# Reading a Binding Site on L7/L12: Worked Problems in Binder Design

A charged residue among greasy ones is a good place to start reading a protein surface. On the target used here, 50S ribosomal protein L7/L12 from Bacteria, a glutamate shares a strand with a valine and a phenylalanine, so a partner arriving there meets negative charge and oily surface side by side.

Target sequence: MVLAKKLLANIKENNERLIQLLADNLSAEDEAAISIAQLSEENFQSGEENSDQARIIEGVFDGENMIGPDGKQYSVPANYASKSKLVEGDILKLTITATGTFVYKQIGPIERARLVGILERSLGGEYFALADSKRWRLLTASVTYYKGESGDEVVVLVPKNGESKWAAVENIVRKAE

That glutamate is E58, and V60 and F61 follow it closely. The binder is a minibinder of 63 residues built from three helices.

Starting binder sequence: GSSLSSLSEEELEEIEEELLAMARRGKKSRRFYYILRFAFYRAKKQSRRAYRQLIAFVRRLFQ

A model of the two together, with the target as the first chain:
């Protein structure tokens, strides 16, 4: 049984209805039965609006992309993520305009911890910050903006609580020559 | 089942963090963690009652 699929279906199909059922004094058995019944109907639709004008989708930044309530990935422009210093777990709003343009806005920032580490480039060309005996992957766009090089000091933002694969680059301090 | 109605917002948020940590450590996909993170965000924004009930629901799924 896929727990995420069950929760996703409940939220997507009948967000208002699910919130109403959760707000009522229902037993967990009733909630499980309702969730199972809703999952048996395959109706994955994103967005709350039936308009042809614009669609609004909210989701969670995973370090590279936005994960919507349907579990789909929505591409986040690397320059936007870099400049906005998006952190894994941030809540984003995607507006898809009538012309098909994707417009992102950060609407729910996660609490951040700031770490100082050493910039590292892997053999595969990926960038990492090494801090606290851990490595976090960095967006290449963030590193190139500061013209960072292996060995440079990097200041990163990570979720205050919990683990993450990615970190946001706050700054890179070039080594003195 | 436990009574979540007497818990403060801070206590509920601590439980949410535990549940999200369990989701991240489990064998479930990383996508499951983000779906749960969003579900908690949405429920909390909707109402305190919805948030409590989602926490209770997810705790039972992890038992």

Everything below is modelled: the structures and the verdicts on binding alike come from computation, and no assay stands behind them. Each problem mutates the working design, and a variant takes its place only if it is predicted to bind better. The model finds no trustworthy placement for the starting binder on the target, so its contacts are unknown at the outset. Try to answer each problem before reading its solution.

1. Problem: The variant carries F38→E/Y41→F/F62→N. F38 and Y41 lie on helix 2 and F62 lies near the end of helix 3, and none has a known contact with the target. Rate F38→E/Y41→F/F62→N as a modification to the binder's binding. Solution: Harmful, most likely, by a plain margin in the prediction. The variant has no reliable placement either, so there are no contacts to compare. Two of the mutations swap an aromatic ring for a charged or polar group, and the loss of oily surface may contribute, but the three cannot be separated. The working design stays as it was.

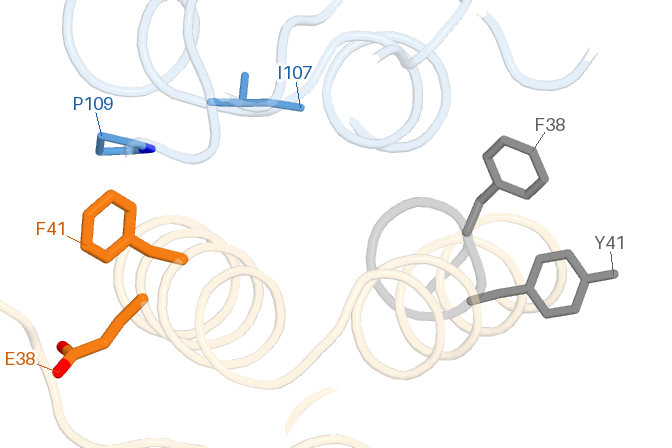
Close-up of F38→E and Y41→F near I107 and P109 of the target, with the old side chains in gray, the new ones in orange and the target's residues in blue. In every panel, a dashed line is a polar contact in that particular model; the text follows the consensus of the predictions, so the two can differ.

2. Problem: R49→M stands alone in this variant. R49 is on helix 3, and its surroundings in the complex are still undetermined. Is the interaction with the target likely to be reinforced by R49→M? Solution: No, likely left as is. The prediction puts the variant level with the working design, which is kept. A positive charge gives way to an uncharged, oily side chain, yet with no dependable pose on either side, the contacts cannot say why this makes so little difference.

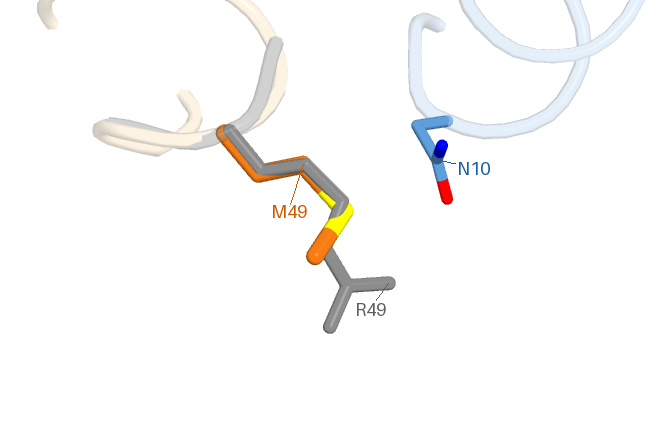
Close-up of R49→M, with N10 of the target drawn.

3. Problem: Four mutations come together: R30→H/Y41→I/A43→F on helix 2 and L54→V on helix 3. The old residues still have no contacts that can be assigned. Does R30→H/Y41→I/A43→F/L54→V disrupt the binder's association with the target? Solution: Yes, association is plainly disrupted, according to the model. No new contacts can be read, because this variant is not confidently placed. The set changes charge, aromaticity and bulk all at once, so no single mutation can be blamed. The working design is unchanged.

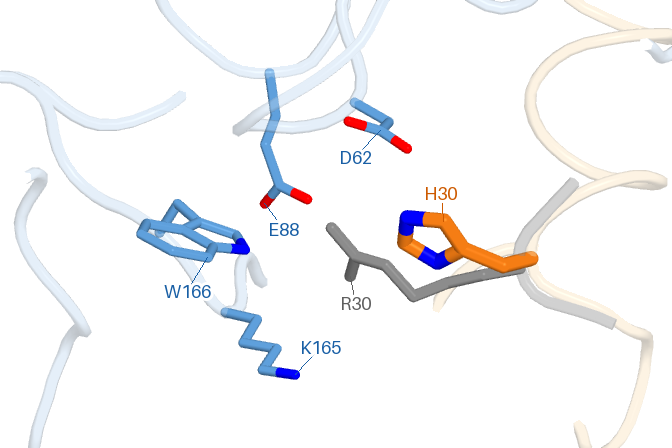
Close-up of R30→H, with D62, E88, K165 and W166 of the target drawn.

4. Problem: F38→Y is a small change in the middle of helix 2, adding one hydroxyl group to an aromatic ring. F38 has no known partner on the target. With F38→Y, is binding to the target tightened or loosened? Solution: Tightened, by the look of it, and by a large predicted margin. The complex now has a confident pose, in which Y38 hydrogen-bonds to the target's E58 and lies against E58, V60, P69 and I91. Since this is the only mutation, the gain belongs to it. The likely reason is that tyrosine keeps the ring and adds a polar group that can engage E58. This variant becomes the working design.

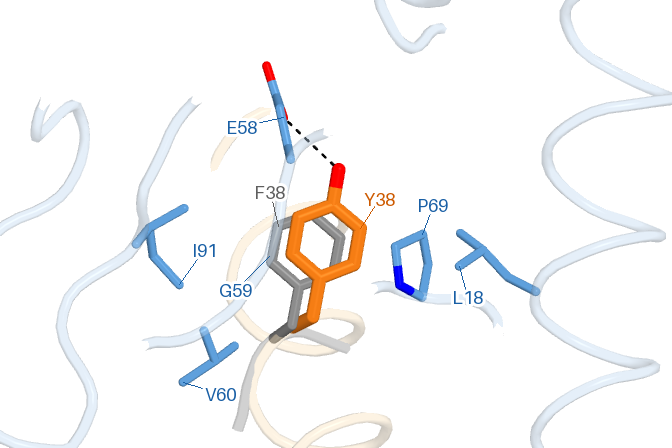
Close-up of F38→Y, with L18, E58, G59, V60, P69 and I91 of the target drawn.

5. Problem: R24→E reverses a charge on helix 1. In the working design R24 forms a salt bridge with the target's E88. Rate R24→E as a modification to the binder's binding. Solution: Harmful, most likely, and severely so in the prediction. E24 hydrogen-bonds to the backbone of E163 instead, and the pose shifts: R37 leaves V60, while R31 hydrogen-bonds to the backbone of D70 and F32 rests on the target's A33. An acid cannot form a salt bridge with E88, which probably accounts for much of the loss. The working design keeps R24.

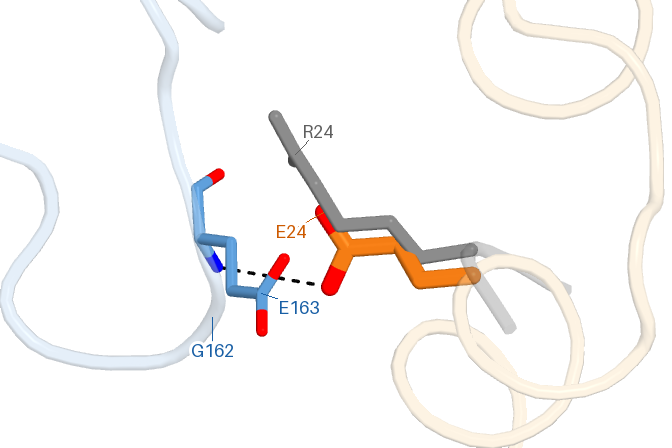
Close-up of R24→E, with G162 and E163 of the target drawn.

6. Problem: Q46→N/Q53→A trims two polar side chains. Q46, late in helix 2, only grazes the target's N15, and Q53 on helix 3 has no lasting contact. Is the interaction with the target likely to be reinforced by Q46→N/Q53→A? Solution: No, likely left as is, with the variant predicted to be about equal to the working design, which stays. Neither new residue holds a contact. The pose moves a little, and the binder's S29 hydrogen-bonds to the target's D30. Side chains that contribute so little at the interface probably leave little to lose.

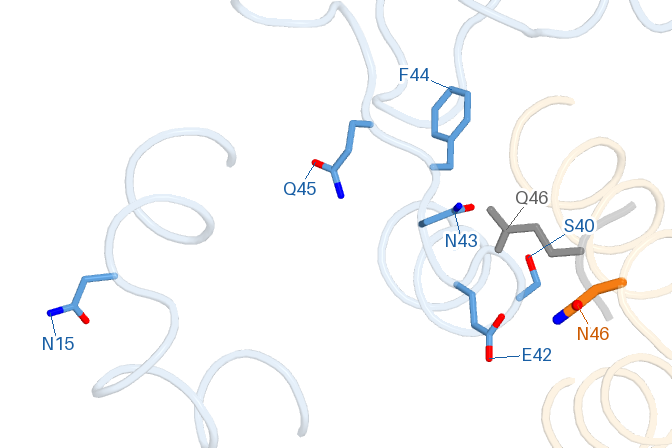
Close-up of Q46→N, with N15, S40, E42, N43, F44 and Q45 of the target drawn.

7. Problem: F32→S/Q46→L alters both ends of helix 2. F32 lies against the target's L26, and Q46 has only its slight touch on N15. Does F32→S/Q46→L disrupt the binder's association with the target? Solution: No, association is unaffected, or nearly so, in the prediction. Both S32 and L46 are without steady contacts, but the pose shifts and R31 comes to rest on I67. That new contact may offset the oily one lost at position 32. The working design carries on unchanged.

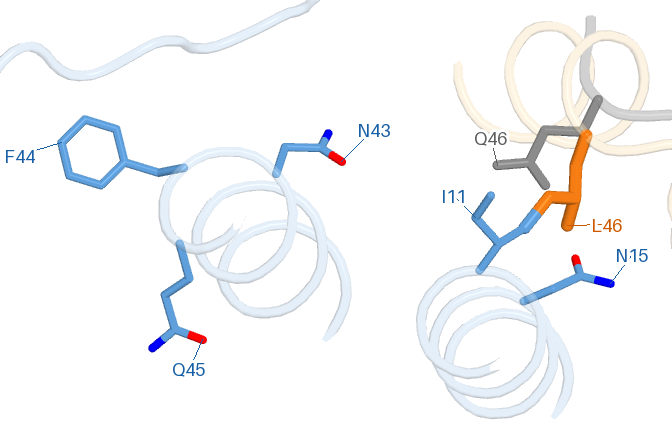
Close-up of Q46→L, with I11, N15, N43, F44 and Q45 of the target drawn.

8. Problem: R30→Q/F32→W/Y38→D all fall on helix 2. R30 has no steady contact, F32 rests on L26, and Y38 hydrogen-bonds to E58 while lying against E58, V60, P69 and I91. With R30→Q/F32→W/Y38→D, is binding to the target tightened or loosened? Solution: Loosened, by the look of it, and heavily. The model no longer places the binder with confidence, so no new contacts can be listed. An aspartate at 38 would bring negative charge towards E58 and give up the aromatic ring, a plausible cause, although the other two mutations may share in it. The working design holds.

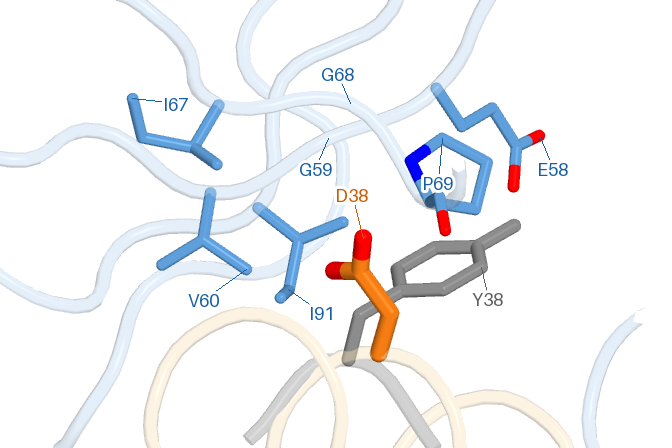
Close-up of Y38→D, with E58, G59, V60, I67, G68, P69 and I91 of the target drawn.

9. Problem: Y41→M/F57→S takes an aromatic ring from helix 2 and another from helix 3. Y41 lies against the target's I91 and F57 against its L26. Rate Y41→M/F57→S as a modification to the binder's binding. Solution: Harmful, most likely, to a plain degree in the prediction. M41 still touches I91 and S57 now meets I36. As the pose shifts, R31 gains a salt bridge with D24, but E17 loses N161 and R37 loses V60. The smaller oily surface offered by methionine and serine may explain the decline, with the two shares unknown. The working design remains.

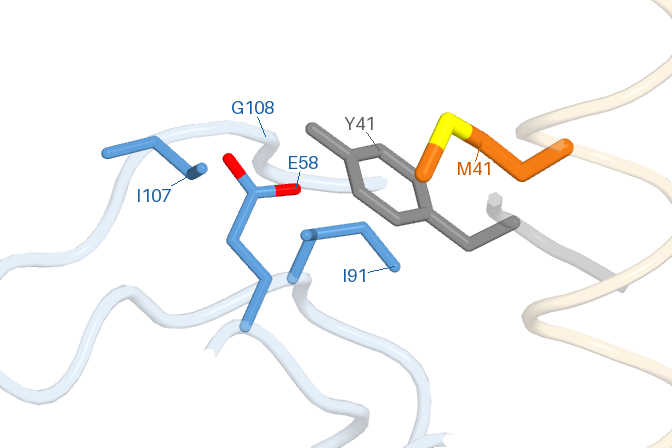
Close-up of Y41→M, with E58, I91, I107 and G108 of the target drawn.

10. Problem: I35→Q/Y41→W/Q46→A makes three mutations along helix 2. I35 rests on the target's G71, Y41 on I91, and Q46 has its faint touch on N15. Is the interaction with the target likely to be reinforced by I35→Q/Y41→W/Q46→A? Solution: Yes, likely reinforced, by a plain predicted margin. Q35 keeps G71 and hydrogen-bonds to the backbone of P69, while W41 reaches I91, I107 and G108. A46 has no steady contact, and F32 now lies against L22. The larger aromatic surface of tryptophan and the polar reach of glutamine both fit the gain, but the variant does not divide the credit. It becomes the working design.

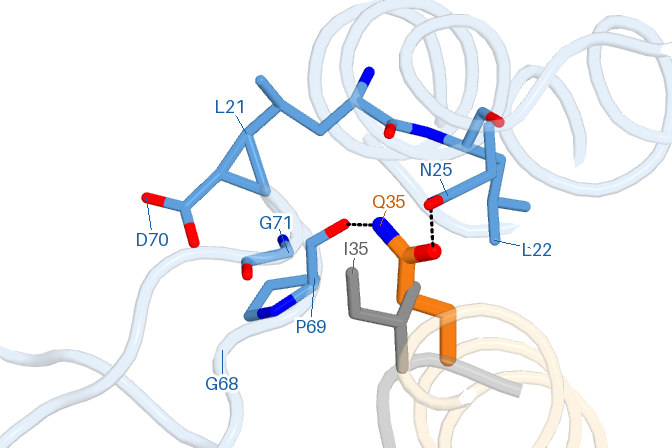
Close-up of I35→Q, with L21, L22, N25, G68, P69, D70 and G71 of the target drawn.

11. Problem: R24→E returns, now on the new working design. Here R24 has its salt bridge with E88 and also hydrogen-bonds to the backbone of E163. Does R24→E disrupt the binder's association with the target? Solution: Yes, association is disrupted, again by a large margin in the prediction. E24 has only a marginal touch on E163, and R30 loses its contact with D62 as the pose shifts. The same inference serves as before: a negative side chain is poorly suited to a place beside E88. The working design keeps its arginine.

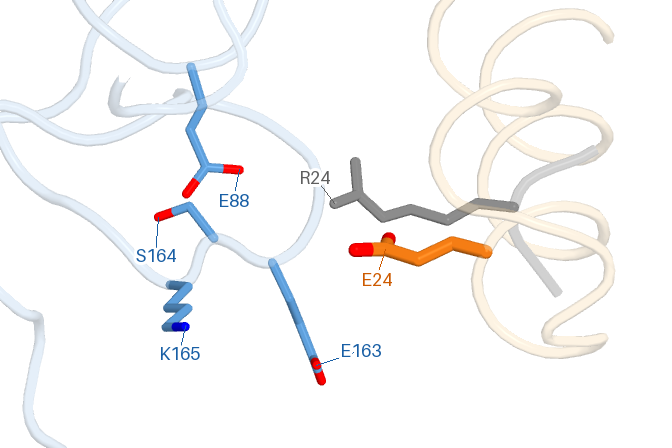
Close-up of R24→E, with E88, E163, S164 and K165 of the target drawn.

12. Problem: K28→R/R30→Q/W41→R touches the loop before helix 2 and two sites on the helix itself. K28 rests on the target's E29, R30 forms a salt bridge with D62, and W41 covers I91, I107 and G108. With K28→R/R30→Q/W41→R, is binding to the target tightened or loosened? Solution: Loosened, by the look of it, and by a wide margin. The confident pose disappears, and the new contacts with it. R30→Q removes the charge that pairs with D62, and W41→R puts a charge where an aromatic ring met oily residues. Either could matter, and the variant does not tell them apart. The working design stands.

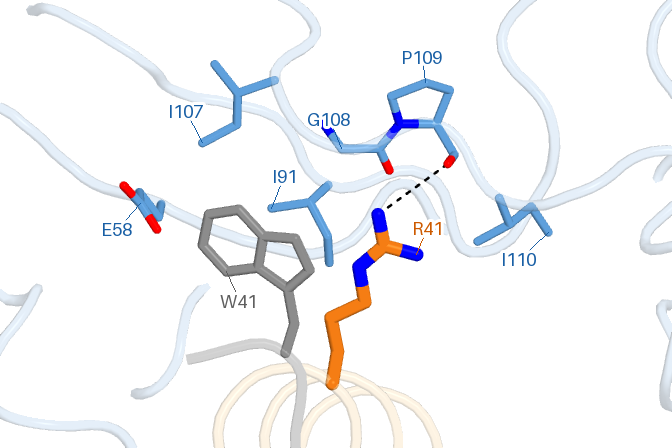
Close-up of W41→R, with E58, I91, I107, G108, P109 and I110 of the target drawn.

13. Problem: R31→Y/F32→Y/V58→P combines two neighbours on helix 2 with one site on helix 3. R31 lies against G71 and hydrogen-bonds to its backbone, F32 rests on L22, and V58 has no steady contact. Rate R31→Y/F32→Y/V58→P as a modification to the binder's binding. Solution: Harmful, most likely, with a large predicted drop. No reliable pose survives to show what the new residues do. Proline commonly disturbs a helix, so V58→P is a reasonable suspect, though not an isolated one. The working design is retained.

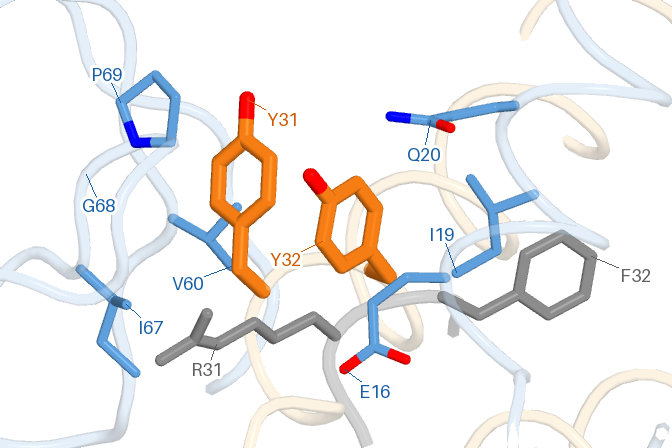
Close-up of R31→Y and F32→Y, with E16, I19, Q20, V60, I67, G68 and P69 of the target drawn.

14. Problem: Y38→W/K44→R changes one aromatic residue for another and one positive charge for another, both on helix 2. Y38 hydrogen-bonds to E58 and touches V60, P69 and I91 as well, while K44 has no steady contact. Is the interaction with the target likely to be reinforced by Y38→W/K44→R? Solution: No, likely left as is, since the model rates the two designs about equal. W38 still hydrogen-bonds to E58 and lies against L18, E58 and P69. R44 remains without a contact, and L61 gains L26. Tryptophan, like tyrosine, pairs an aromatic surface with a polar group, which may be why the exchange costs so little. The working design keeps Y38.

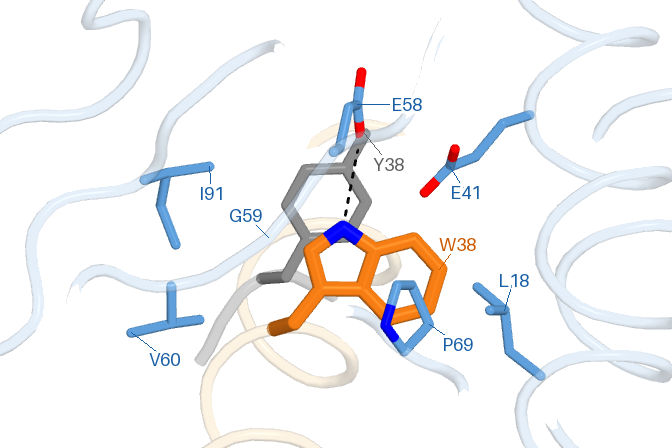
Close-up of Y38→W, with L18, E41, E58, G59, V60, P69 and I91 of the target drawn.

15. Problem: R31→I/L54→I puts isoleucine on helix 2 and on helix 3. R31 touches G71 and hydrogen-bonds to its backbone, and L54 has no steady contact. Does R31→I/L54→I disrupt the binder's association with the target? Solution: No, association is promoted, plainly so in the prediction. I31 rests on I67 and G71, and I54 meets L18, L21 and L22. The shifted pose also gives up some contacts: R30 with D62, F32 with L22, and Y38 with V60. Oily side chains meeting oily target residues probably outweigh those losses, with the credit shared between the two mutations. This variant becomes the working design.

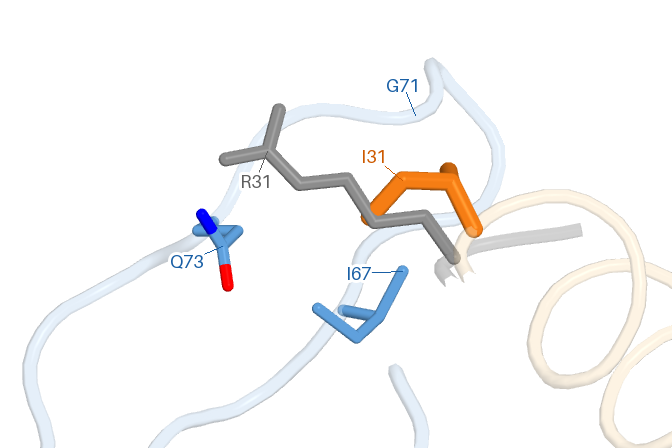
Close-up of R31→I, with I67, G71 and Q73 of the target drawn.

16. Problem: E13→S/Q53→R changes charge on helix 1 and on helix 3. E13 has no steady contact, whereas Q53 now hydrogen-bonds to the target's N25. With E13→S/Q53→R, is binding to the target tightened or loosened? Solution: Seemingly neither, for the variant is predicted to bind about as well as the working design, which is kept. S13 makes no contact, and R53 rests on L26 in a shifted pose. One modest contact replaces another at position 53, which may be why the balance hardly moves.

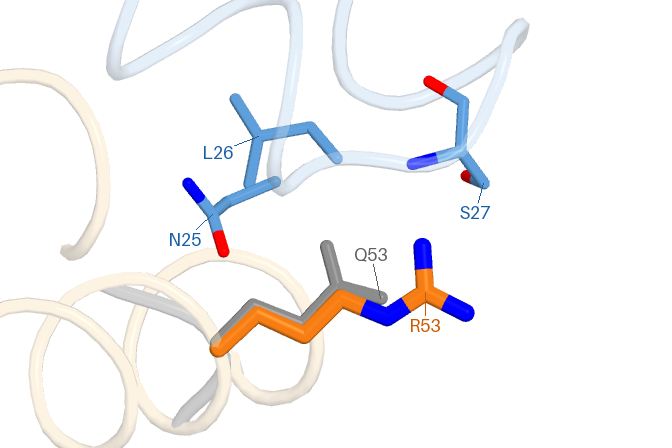
Close-up of Q53→R, with N25, L26 and S27 of the target drawn.

17. Problem: R24→K/Q35→V/R37→E/A43→L spans helices 1 and 2. R24 has its salt bridge with E88, and Q35 hydrogen-bonds to N15 and to the backbone of P69. R37 lies against V60, and A43 is at the fringe of L22. Rate R24→K/Q35→V/R37→E/A43→L as a modification to the binder's binding. Solution: Harmful, most likely, and by a large margin. The model cannot settle on a pose, so the new contacts are unknown. Valine cannot form the side-chain hydrogen bonds of Q35, one likely cost among four mutations that cannot be untangled. The working design stays.

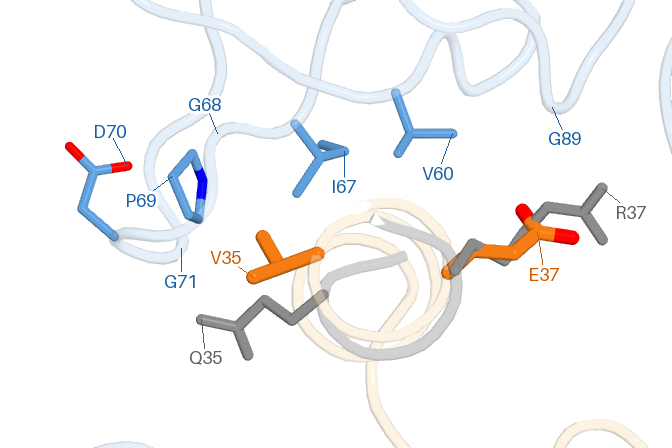
Close-up of Q35→V and R37→E, with V60, I67, G68, P69, D70, G71 and G89 of the target drawn.

18. Problem: Y34→M/R42→K/A46→P on helix 2 joins Q53→L on helix 3. Y34 touches V60, D62 and I67 and hydrogen-bonds to E88. R42 forms a salt bridge with E58 and lies against L22 and L26, A46 is at the edge of the contact area, and Q53 hydrogen-bonds to N25. Is the interaction with the target likely to be reinforced by Y34→M/R42→K/A46→P/Q53→L? Solution: No, likely undermined, and badly, in the prediction. Again no dependable pose remains. Methionine and leucine cannot make the side-chain hydrogen bonds of Y34 and Q53, and proline may disturb helix 2, but the shares stay unknown. The working design is untouched.

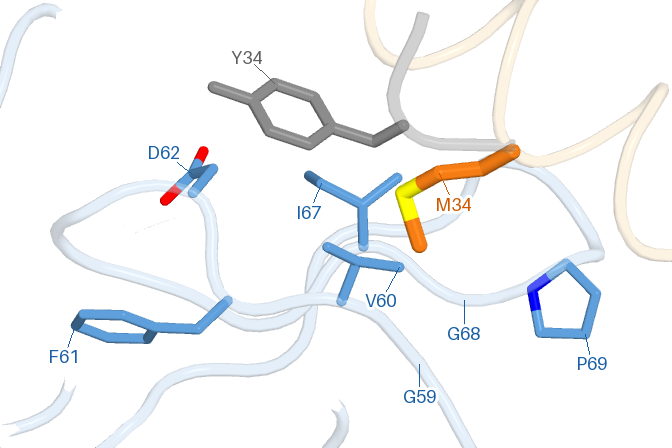
Close-up of Y34→M, with G59, V60, F61, D62, I67, G68 and P69 of the target drawn.

19. Problem: E13→S/E16→A/E18→R/K28→Q changes three acids on helix 1 and a lysine in the loop after it. None of the four old residues has a steady contact with the target. Does E13→S/E16→A/E18→R/K28→Q disrupt the binder's association with the target? Solution: No, association is promoted, by a plain predicted margin. The new residues make no steady contacts either. The pose shifts, and R24 adds a hydrogen bond to the backbone of E163 beside its salt bridge with E88. The contacts do not explain how the four mutations bring this about. The variant becomes the working design.

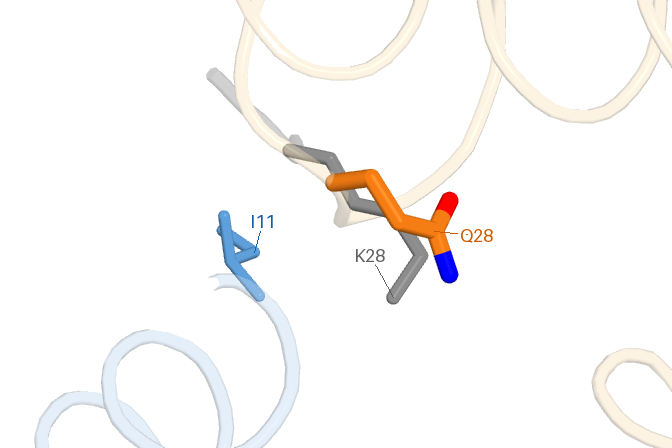
Close-up of K28→Q, with I11 of the target drawn.

This last working design is the best of the series, and its predicted binding is far better than that of the starting binder.

Final binder sequence: GSSLSSLSEEELSEIAERLLAMARRGKQSRIFYYQLRYAFWRAKKASRRAYRQIIAFVRRLFQ

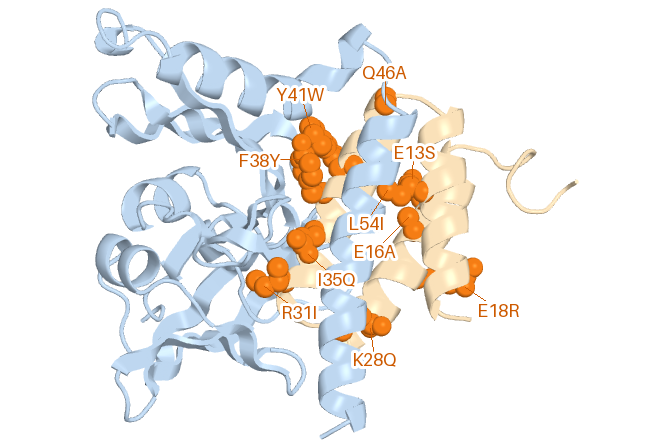
The whole final complex, with the target in pale blue, the binder in pale orange and the side chains that differ from the starting binder as orange spheres.

What, then, does this target want from a binder? The predictions favor helix 2 as the main contact surface, with helix 1 adding a charged anchor. Position 38 asks for an aromatic side chain that can also hydrogen-bond to E58. Tyrosine shows this on its own, tryptophan does about as well in company, and the variants with an acid there fare worse. Position 24 asks for arginine beside E88: glutamate fails alone in two different backgrounds, while lysine is seen only within a failing group.

Position 41 appears to want a broad aromatic ring over I91, I107 and G108, and tryptophan arrives there in a group that improves. At 30, a positive charge suits D62, and every group that replaces it loses. At 31, isoleucine suits I67 and G71, though its gain is shared with position 54. Glutamine at 35 meets N15 and P69, and tyrosine at 34 combines contact with V60 and I67 with a hydrogen bond to E88; the evidence for both comes from grouped mutations.

Not every position is so demanding. Serine at 32 costs little in its pair, and 46 and 53 accept several side chains, though groups bringing proline to 46 or leucine to 53 fail. What the predictions advise against most clearly is negative charge facing E88, and probably E58 too. Proline within the helices and the loss of aromatic rings from helix 2 also look risky, but those warnings rest on mutations made together and deserve testing one at a time.